Researcher: The target is large ribosomal subunit protein eL18, and the binder is a nanobody.

Target sequence: MAKKIRKTNPVLVQLVRYLKIKSHENNAPIWKDIAERLERPLKNWANVNISRIERYANENEVVIVPGKVLSCGDLSKKITIAAWSFSKKAREKIEKAGGRCISIEQLVEENPEGKNVRIIG

Starting nanobody: QWQLVESGGGLVQAGGSLRLSCTASGFTVSTVPTGWYRQTAGNEREWVAFINFVGFTSYADSVKGRFTISRDNAKNTVYLQMNSLKPEDTAVYYCAAYDYDDDDFSWGQGTPVTVSS

Predicted complex (target, then binder):
């Protein structure tokens, strides 16, 4: 029995629909890409530790994680990160480094065309 | 310790209207998706309406055009305006807010709504 998350979590269904609409409205394929990644079974979502973000992202970059940000590692860079969710300790580490933890919807509202957004995961 | 307190339920005639209120404490309603589920006896809770923190709203097909979800950030309160009520809308209505840290909903105590024919 395959796990399907789209119909049992209205928050996720709403996010996926929102992203597809915004991708079309803003001619921004990145939002559709993120929506399709979030439609995958939960076991196939990105689960990204802070150490991976520190390794691949640059200072002052904007990163999107189509999944959960986990707390392993340390972050020294100021990075804005959008994700489905953050562990409590991950949020603390990101904010301590001067960065921001935002929702995916907030990132779309701030940057509708999706320019200069790095996908990690 | 997120808390959600519903009010506004009661008995109403078919075709009538009710407005439900959900006041939150321990968090700000504009920071997470918040909305409503309902439950009839012997059934699972069913989703009714949600508003996300950027104001995007969504509704179950069974209530579209009749119910409206809204938010008053100054009162930390979410509303469900229920118009053109039908007997099949009879249920206990639960306010729900999505806690991303737990990947689960926080629930209110529920407010019963009975729609008589």
């Amino acid at each position: 029995m395959a796990k399907k998350i789209r119909k049992t979590n209205p928050v996720l269904v709403q996010l996926v629909r929102y992203l597809k609409i915004k991708s079309h409205e803003n001619n921004a394929p990145i939002w559709k890409d993120i929506a399709e990644r979030l439609e995958r079974p939960l076991k196939n979502w990105a689960n990204v530790n802070i150490s991976r973000i520190e390794r691949y992202a640059n200072e002052n970059e904007v990163v999107i994680v189509p999944g959960k940000v986990l707390s392993c590692g340390d972050l020294s860079k100021k990075i804005t990160i959008a994700a489905w969710s953050f562990s409590k300790k991950a949020r603390e580490k990101i904010e301590k480094a001067g960065g921001r933890c935002i929702s995916i919807e907030q990132l779309v509202e701030e940057n509708p065309e999706g320019k200069n957004v790095r996908i990690i995961g | 310790q997120w808390q959600l307190v519903e009010s506004g339920g009661g008995l109403v005639q078919a075709g009538g209207s009710l407005r439900l209120s959900c006041t939150a404490s321990g968090f700000t309603v504009s920071t997470v998706p918040t909305g409503w589920y309902r439950q009839t006896a012997g059934n699972e809770r069913e989703w009714v309406a949600f508003i996300n923190f950027v104001g995007f709203t969504s509704y179950a097909d069974s209530v579209k055009g009749r119910f409206t979800i809204s938010r008053d950030n100054a009162k930390n309160t979410v509303y469900l305006q229920m118009n053109s009520l039908k007997p099949e809308d009879t249920a206990v209505y639960y306010c729900a807010a999505y806690d991303y840290d737990d990947d689960d909903f926080s629930w209110g105590q529920g407010t019963p709504v009975t729609v008589s024919s």

Where do they meet?

Modeller: At a largely helical surface of the target, including P10, V11, Q14, R17, Y18 and E105, bordered by loop residues such as N9 and W84. Numbering runs sequentially along each chain, with no antibody scheme. Every structure and binding effect here is a computational prediction, not a measurement.

Researcher: Does P33Y, in the binder's CDR1, improve complementarity at the interface?

Modeller: No, predicted binding worsens. Tyrosine keeps proline's contact with target V11 and hydrogen-bonds to target E105, but binder F50 loses its backbone hydrogen bond to target Q14, and binder V54 leaves E105. The larger ring may disturb neighbouring CDR2.

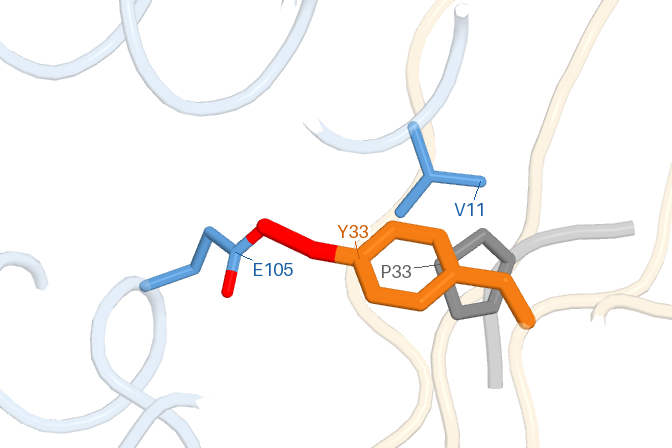
P33Y beside target V11 and E105, with the old side chain gray, the new one orange and target residues blue. The close-ups each come from a single predicted structure, whose polar contacts are dashed; the description keeps to bonds found in a majority of the models.

Researcher: Does F105Y, in CDR3, reduce the binder's hold?

Modeller: No, the modelled hold is about the same. Phenylalanine rests against target P10 and V11, whereas tyrosine keeps V11 and hydrogen-bonds to target N9. New polar contacts, here and elsewhere in CDR3, may offset the lost packing.

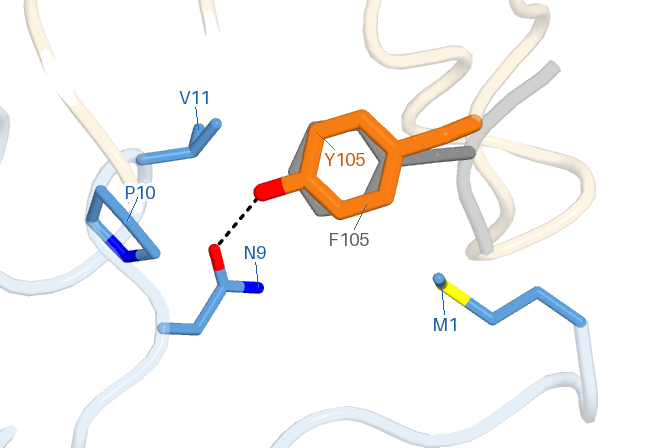
F105Y with target N9, P10 and V11.

Researcher: Is I51L, in CDR2, expected to keep, gain or lose binding?

Modeller: It is expected to keep it. Both isomers only graze target Q14, so the interface probably depends little on their shape.

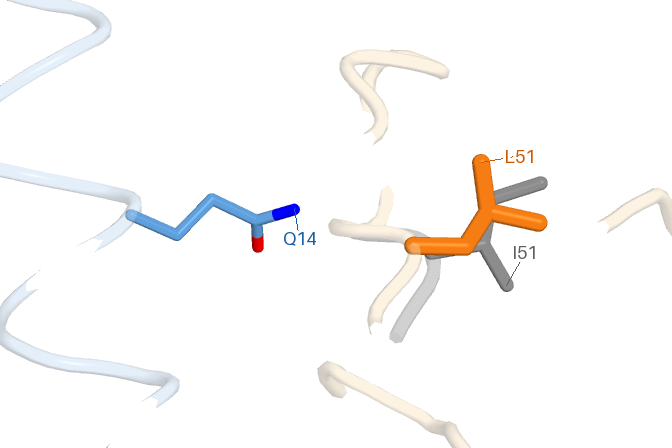
I51L near target Q14.

Researcher: Is F56S, also in CDR2, an improvement on the baseline, our best design so far?

Modeller: No, a predicted setback against the start, which remains the baseline. Phenylalanine lies against target Q14, Y18 and I21, with a backbone hydrogen bond to Q14. Serine loses all this and merely brushes target E109. The binder shifts, suggesting that the ring helps seat it.

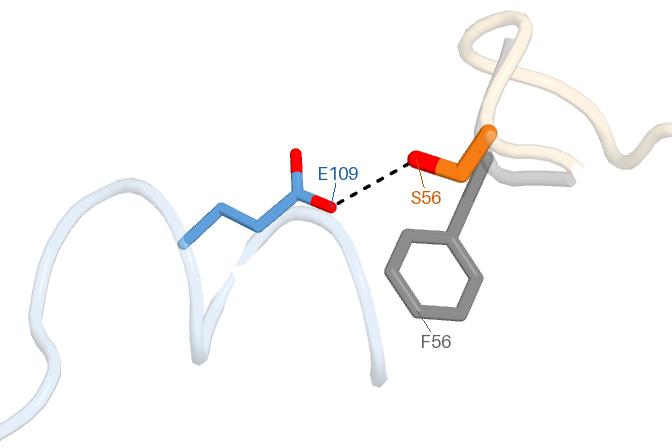
F56S near target E109, with the old binder laid onto the new pose.

Researcher: Would F56R make a stronger or weaker binder?

Modeller: Neither; predicted binding is comparable. Of the ring's contacts, arginine retains only target Y18, but it adds a salt bridge to target E105, which plausibly compensates.

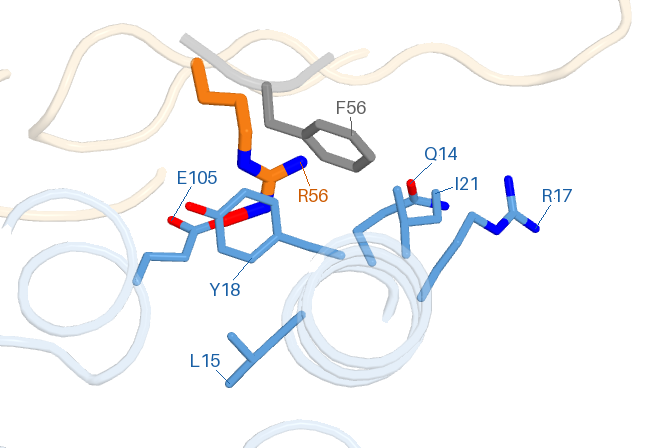
F56R with target Q14, Y18, I21 and E105.

Researcher: Does N52H, in CDR2, improve the fit?

Modeller: No, computed binding is essentially unchanged. Either residue just skims target Q14 and E105. Backbone hydrogen bonds to Q14 disappear while CDR3 gains polar contacts, perhaps an even trade.

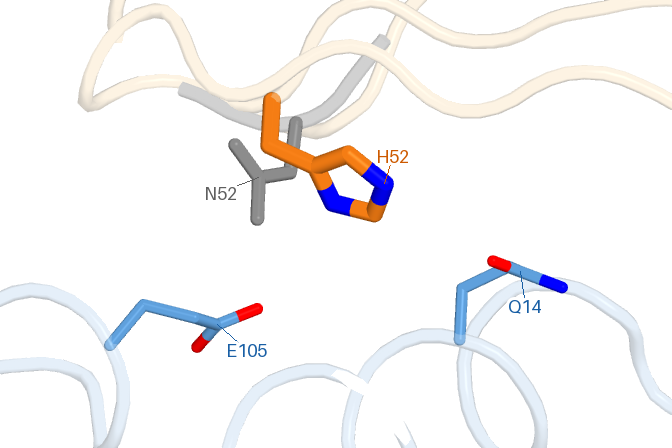
N52H beside target Q14 and E105.

Researcher: Does Y98G, in CDR3, loosen the hold?

Modeller: Yes, the predicted hold is greatly reduced. Tyrosine hydrogen-bonds to target N9 and nestles against N9, V11 and W84. Glycine has no side chain to fill that space, a likely cause, though the variant cannot be placed reliably enough to read its contacts.

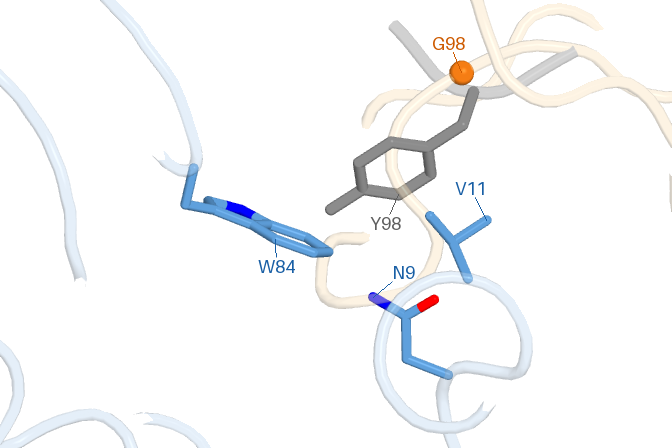
Y98G laid onto the earlier design's pose, with target N9, V11 and W84.

Researcher: Should F56N keep, gain or lose binding?

Modeller: It is predicted to lose binding. Asparagine hardly reaches target Y18 and E105, the ring's packing is gone, and the binder moves. Like serine, it seems too short and polar for this patch.

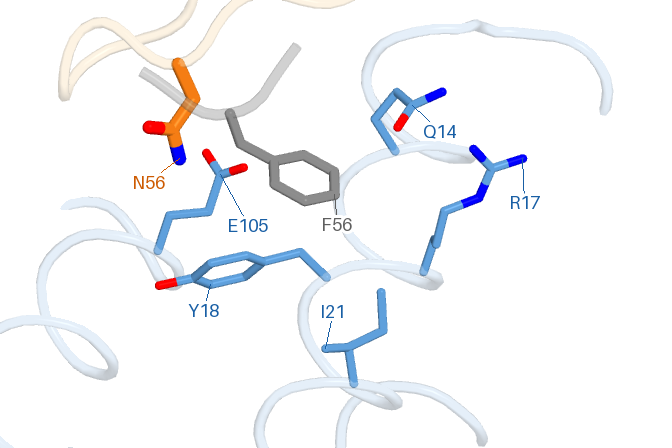
F56N with target Q14, Y18, I21 and E105.

Researcher: Is F56I an improvement on the baseline?

Modeller: No, it is computed to be worse. Isoleucine meets target Y18 but gives up Q14 and I21. Hydrophobicity alone is apparently insufficient without the ring's reach.

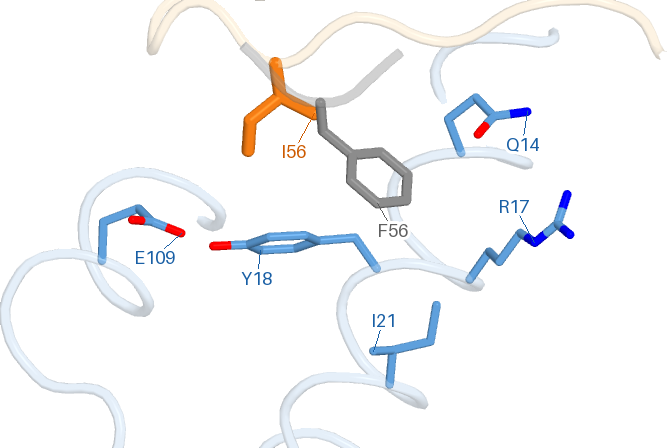
F56I among target Q14, R17, Y18 and I21.

Researcher: Would you call Y98I stronger or weaker?

Modeller: Much weaker, by prediction. No trustworthy arrangement of the complex emerges, so its contacts are unknown. A short, branched side chain presumably cannot replace tyrosine against target N9, V11 and W84.

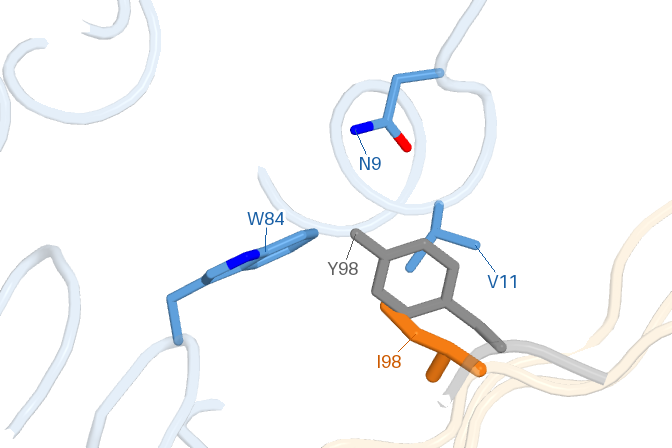
Y98I with target N9, V11 and W84.

Researcher: Does S58L, in CDR2, improve complementarity?

Modeller: Yes, predicted binding improves, and this variant replaces the start as the baseline. Serine contacts only target Q14, to which it hydrogen-bonds. Leucine sacrifices that bond but spreads across target P10, V13, Q14 and R17. Covering their nonpolar portions probably outweighs the loss.

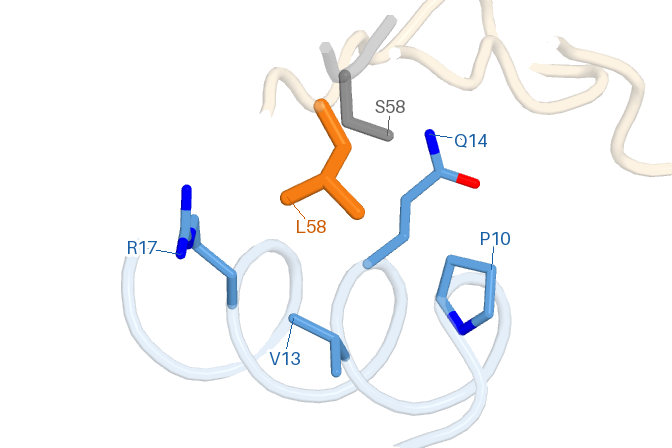
S58L against target P10, V13, Q14 and R17.

Researcher: With S58L carried forward, does the CDR2 mutation F53P reduce the hold?

Modeller: No, the modelled hold becomes firmer, making S58L+F53P the baseline. Phenylalanine leans on target S103, E105 and Q106, while proline makes no lasting target contact, so the contacts do not explain the gain. Proline may stiffen the loop, or the ring may have suited that polar patch poorly.

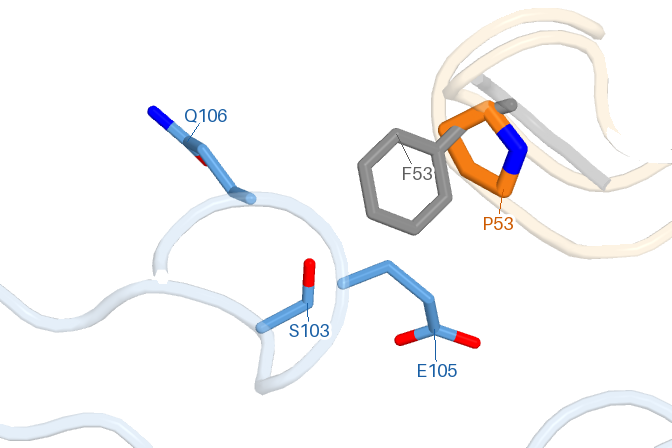
F53P near target S103, E105 and Q106.

Researcher: Is L58T expected to keep, gain or lose binding?

Modeller: It is expected to lose binding. Threonine restores the hydrogen bond to target Q14 but abandons P10, V13 and R17. This step supports the idea that nonpolar coverage matters more here.

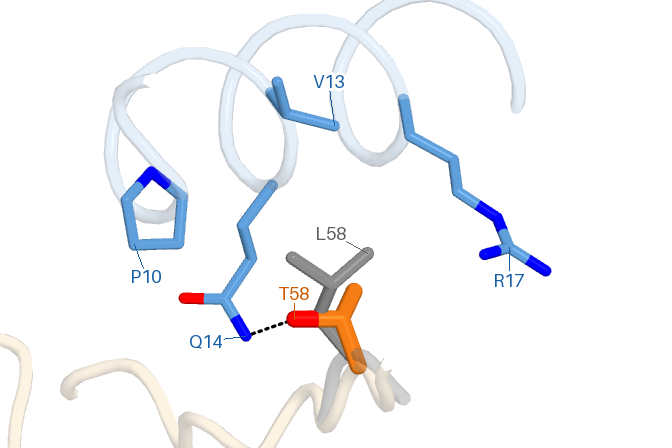
L58T with target P10, V13, Q14 and R17.

Researcher: Does L58F improve on the baseline?

Modeller: No, it is a large predicted setback. Of leucine's partners, phenylalanine keeps only target Q14, and binder F50 loses its backbone hydrogen bond to that residue. The rigid ring may be too bulky to settle where leucine does.

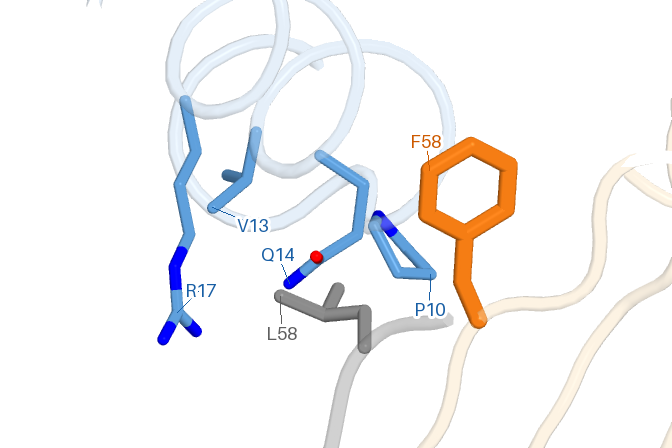
L58F beside target P10, V13, Q14 and R17.

Researcher: Would Y98M give a stronger or weaker binder?

Modeller: Weaker, in the prediction. Methionine touches target V11 and W84, as tyrosine does in this baseline, but binder Y100 loses its packing against both. The ring at 98 may also help position that neighbour.

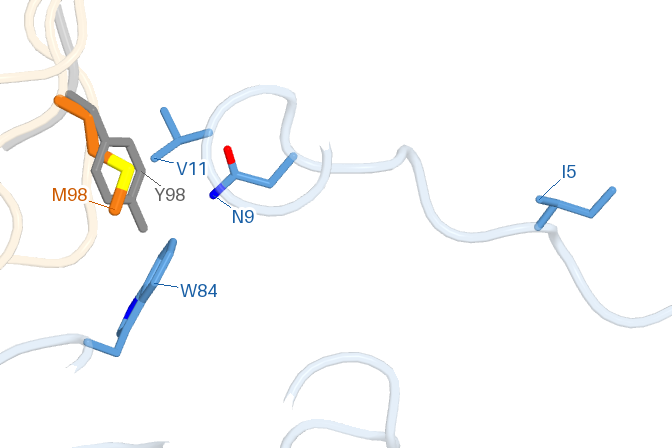
Y98M with target N9, V11 and W84.

Researcher: Does D103L, in CDR3, improve the fit?

Modeller: No, predicted binding is about level. Aspartate forms a salt bridge with target K68 in the starting design, but in this baseline it only grazes K68, W84 and S85. Leucine likewise just brushes W84 and S85, so the position looks peripheral.

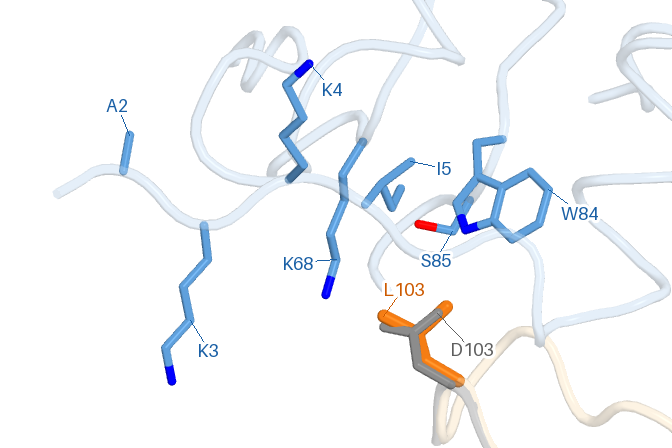
D103L near target K68, W84 and S85.

Researcher: Does F56Q weaken the hold?

Modeller: Yes, the computed hold drops sharply. Glutamine preserves the backbone hydrogen bond to target Q14 and the contact with Y18, but loses the ring's packing against Q14, R17 and I21. Unlike arginine, it offers no salt bridge that might compensate.

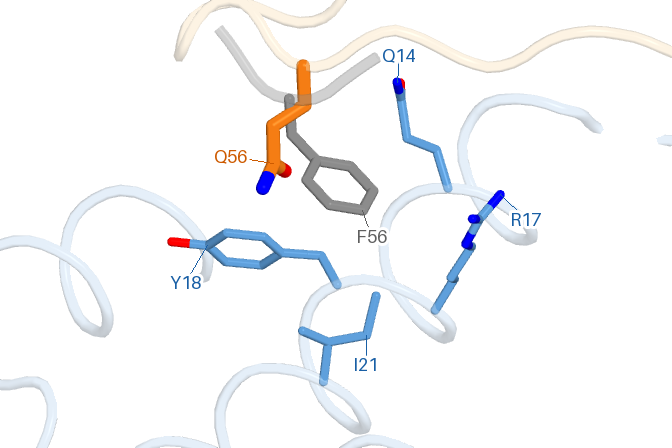
F56Q among target Q14, R17, Y18 and I21.

Researcher: Should Y100R, in CDR3, keep, gain or lose binding?

Modeller: It is predicted to keep it, and the baseline stands. Tyrosine sits against target V11 and W84. Arginine retains W84 and trades V11 for a salt bridge with target E105, apparently a fair exchange.

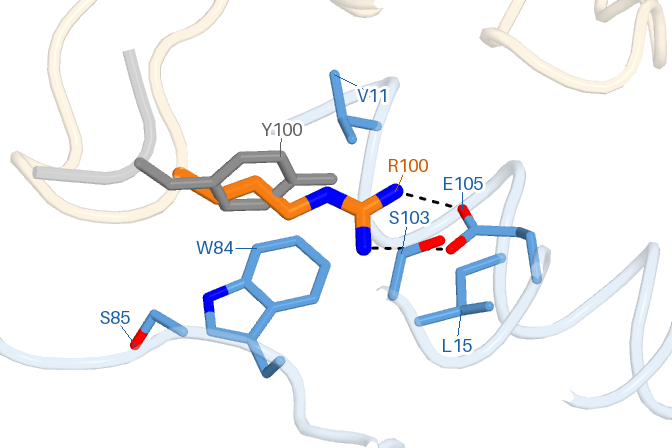
Y100R with target V11, W84 and E105.

Researcher: Which variant ranks best overall?

Modeller: S58L+F53P, which is predicted to bind far better than the start and has a confidently modelled interface.

Its sequence: QWQLVESGGGLVQAGGSLRLSCTASGFTVSTVPTGWYRQTAGNEREWVAFINPVGFTLYADSVKGRFTISRDNAKNTVYLQMNSLKPEDTAVYYCAAYDYDDDDFSWGQGTPVTVSS

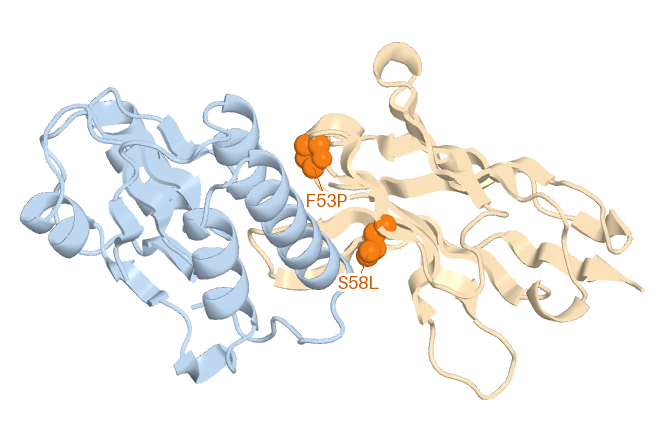
The whole final complex, with the target pale blue, the binder pale orange and the S58L+F53P side chains as orange spheres.

Researcher: What does this target want from a binder?

Modeller: The predictions favor well-fitted nonpolar packing along the target helix from P10 to I21 and against nearby W84, carried chiefly by binder positions 56, 58 and 98. At 56 they favor phenylalanine, with arginine comparable in the starting design. At 58 they favor leucine, and at 98 tyrosine. Proline is preferred to phenylalanine at 53, despite making no steady contact. Binder positions 51, 52, 100, 103 and 105 each tolerate the mutation tried, without clear benefit.

The predictions argue against serine, asparagine, glutamine or isoleucine at 56, small polar residues or phenylalanine at 58, glycine, isoleucine or methionine at 98, and tyrosine at 33. They also argue against adding a hydrogen bond at the cost of broad packing along that helix.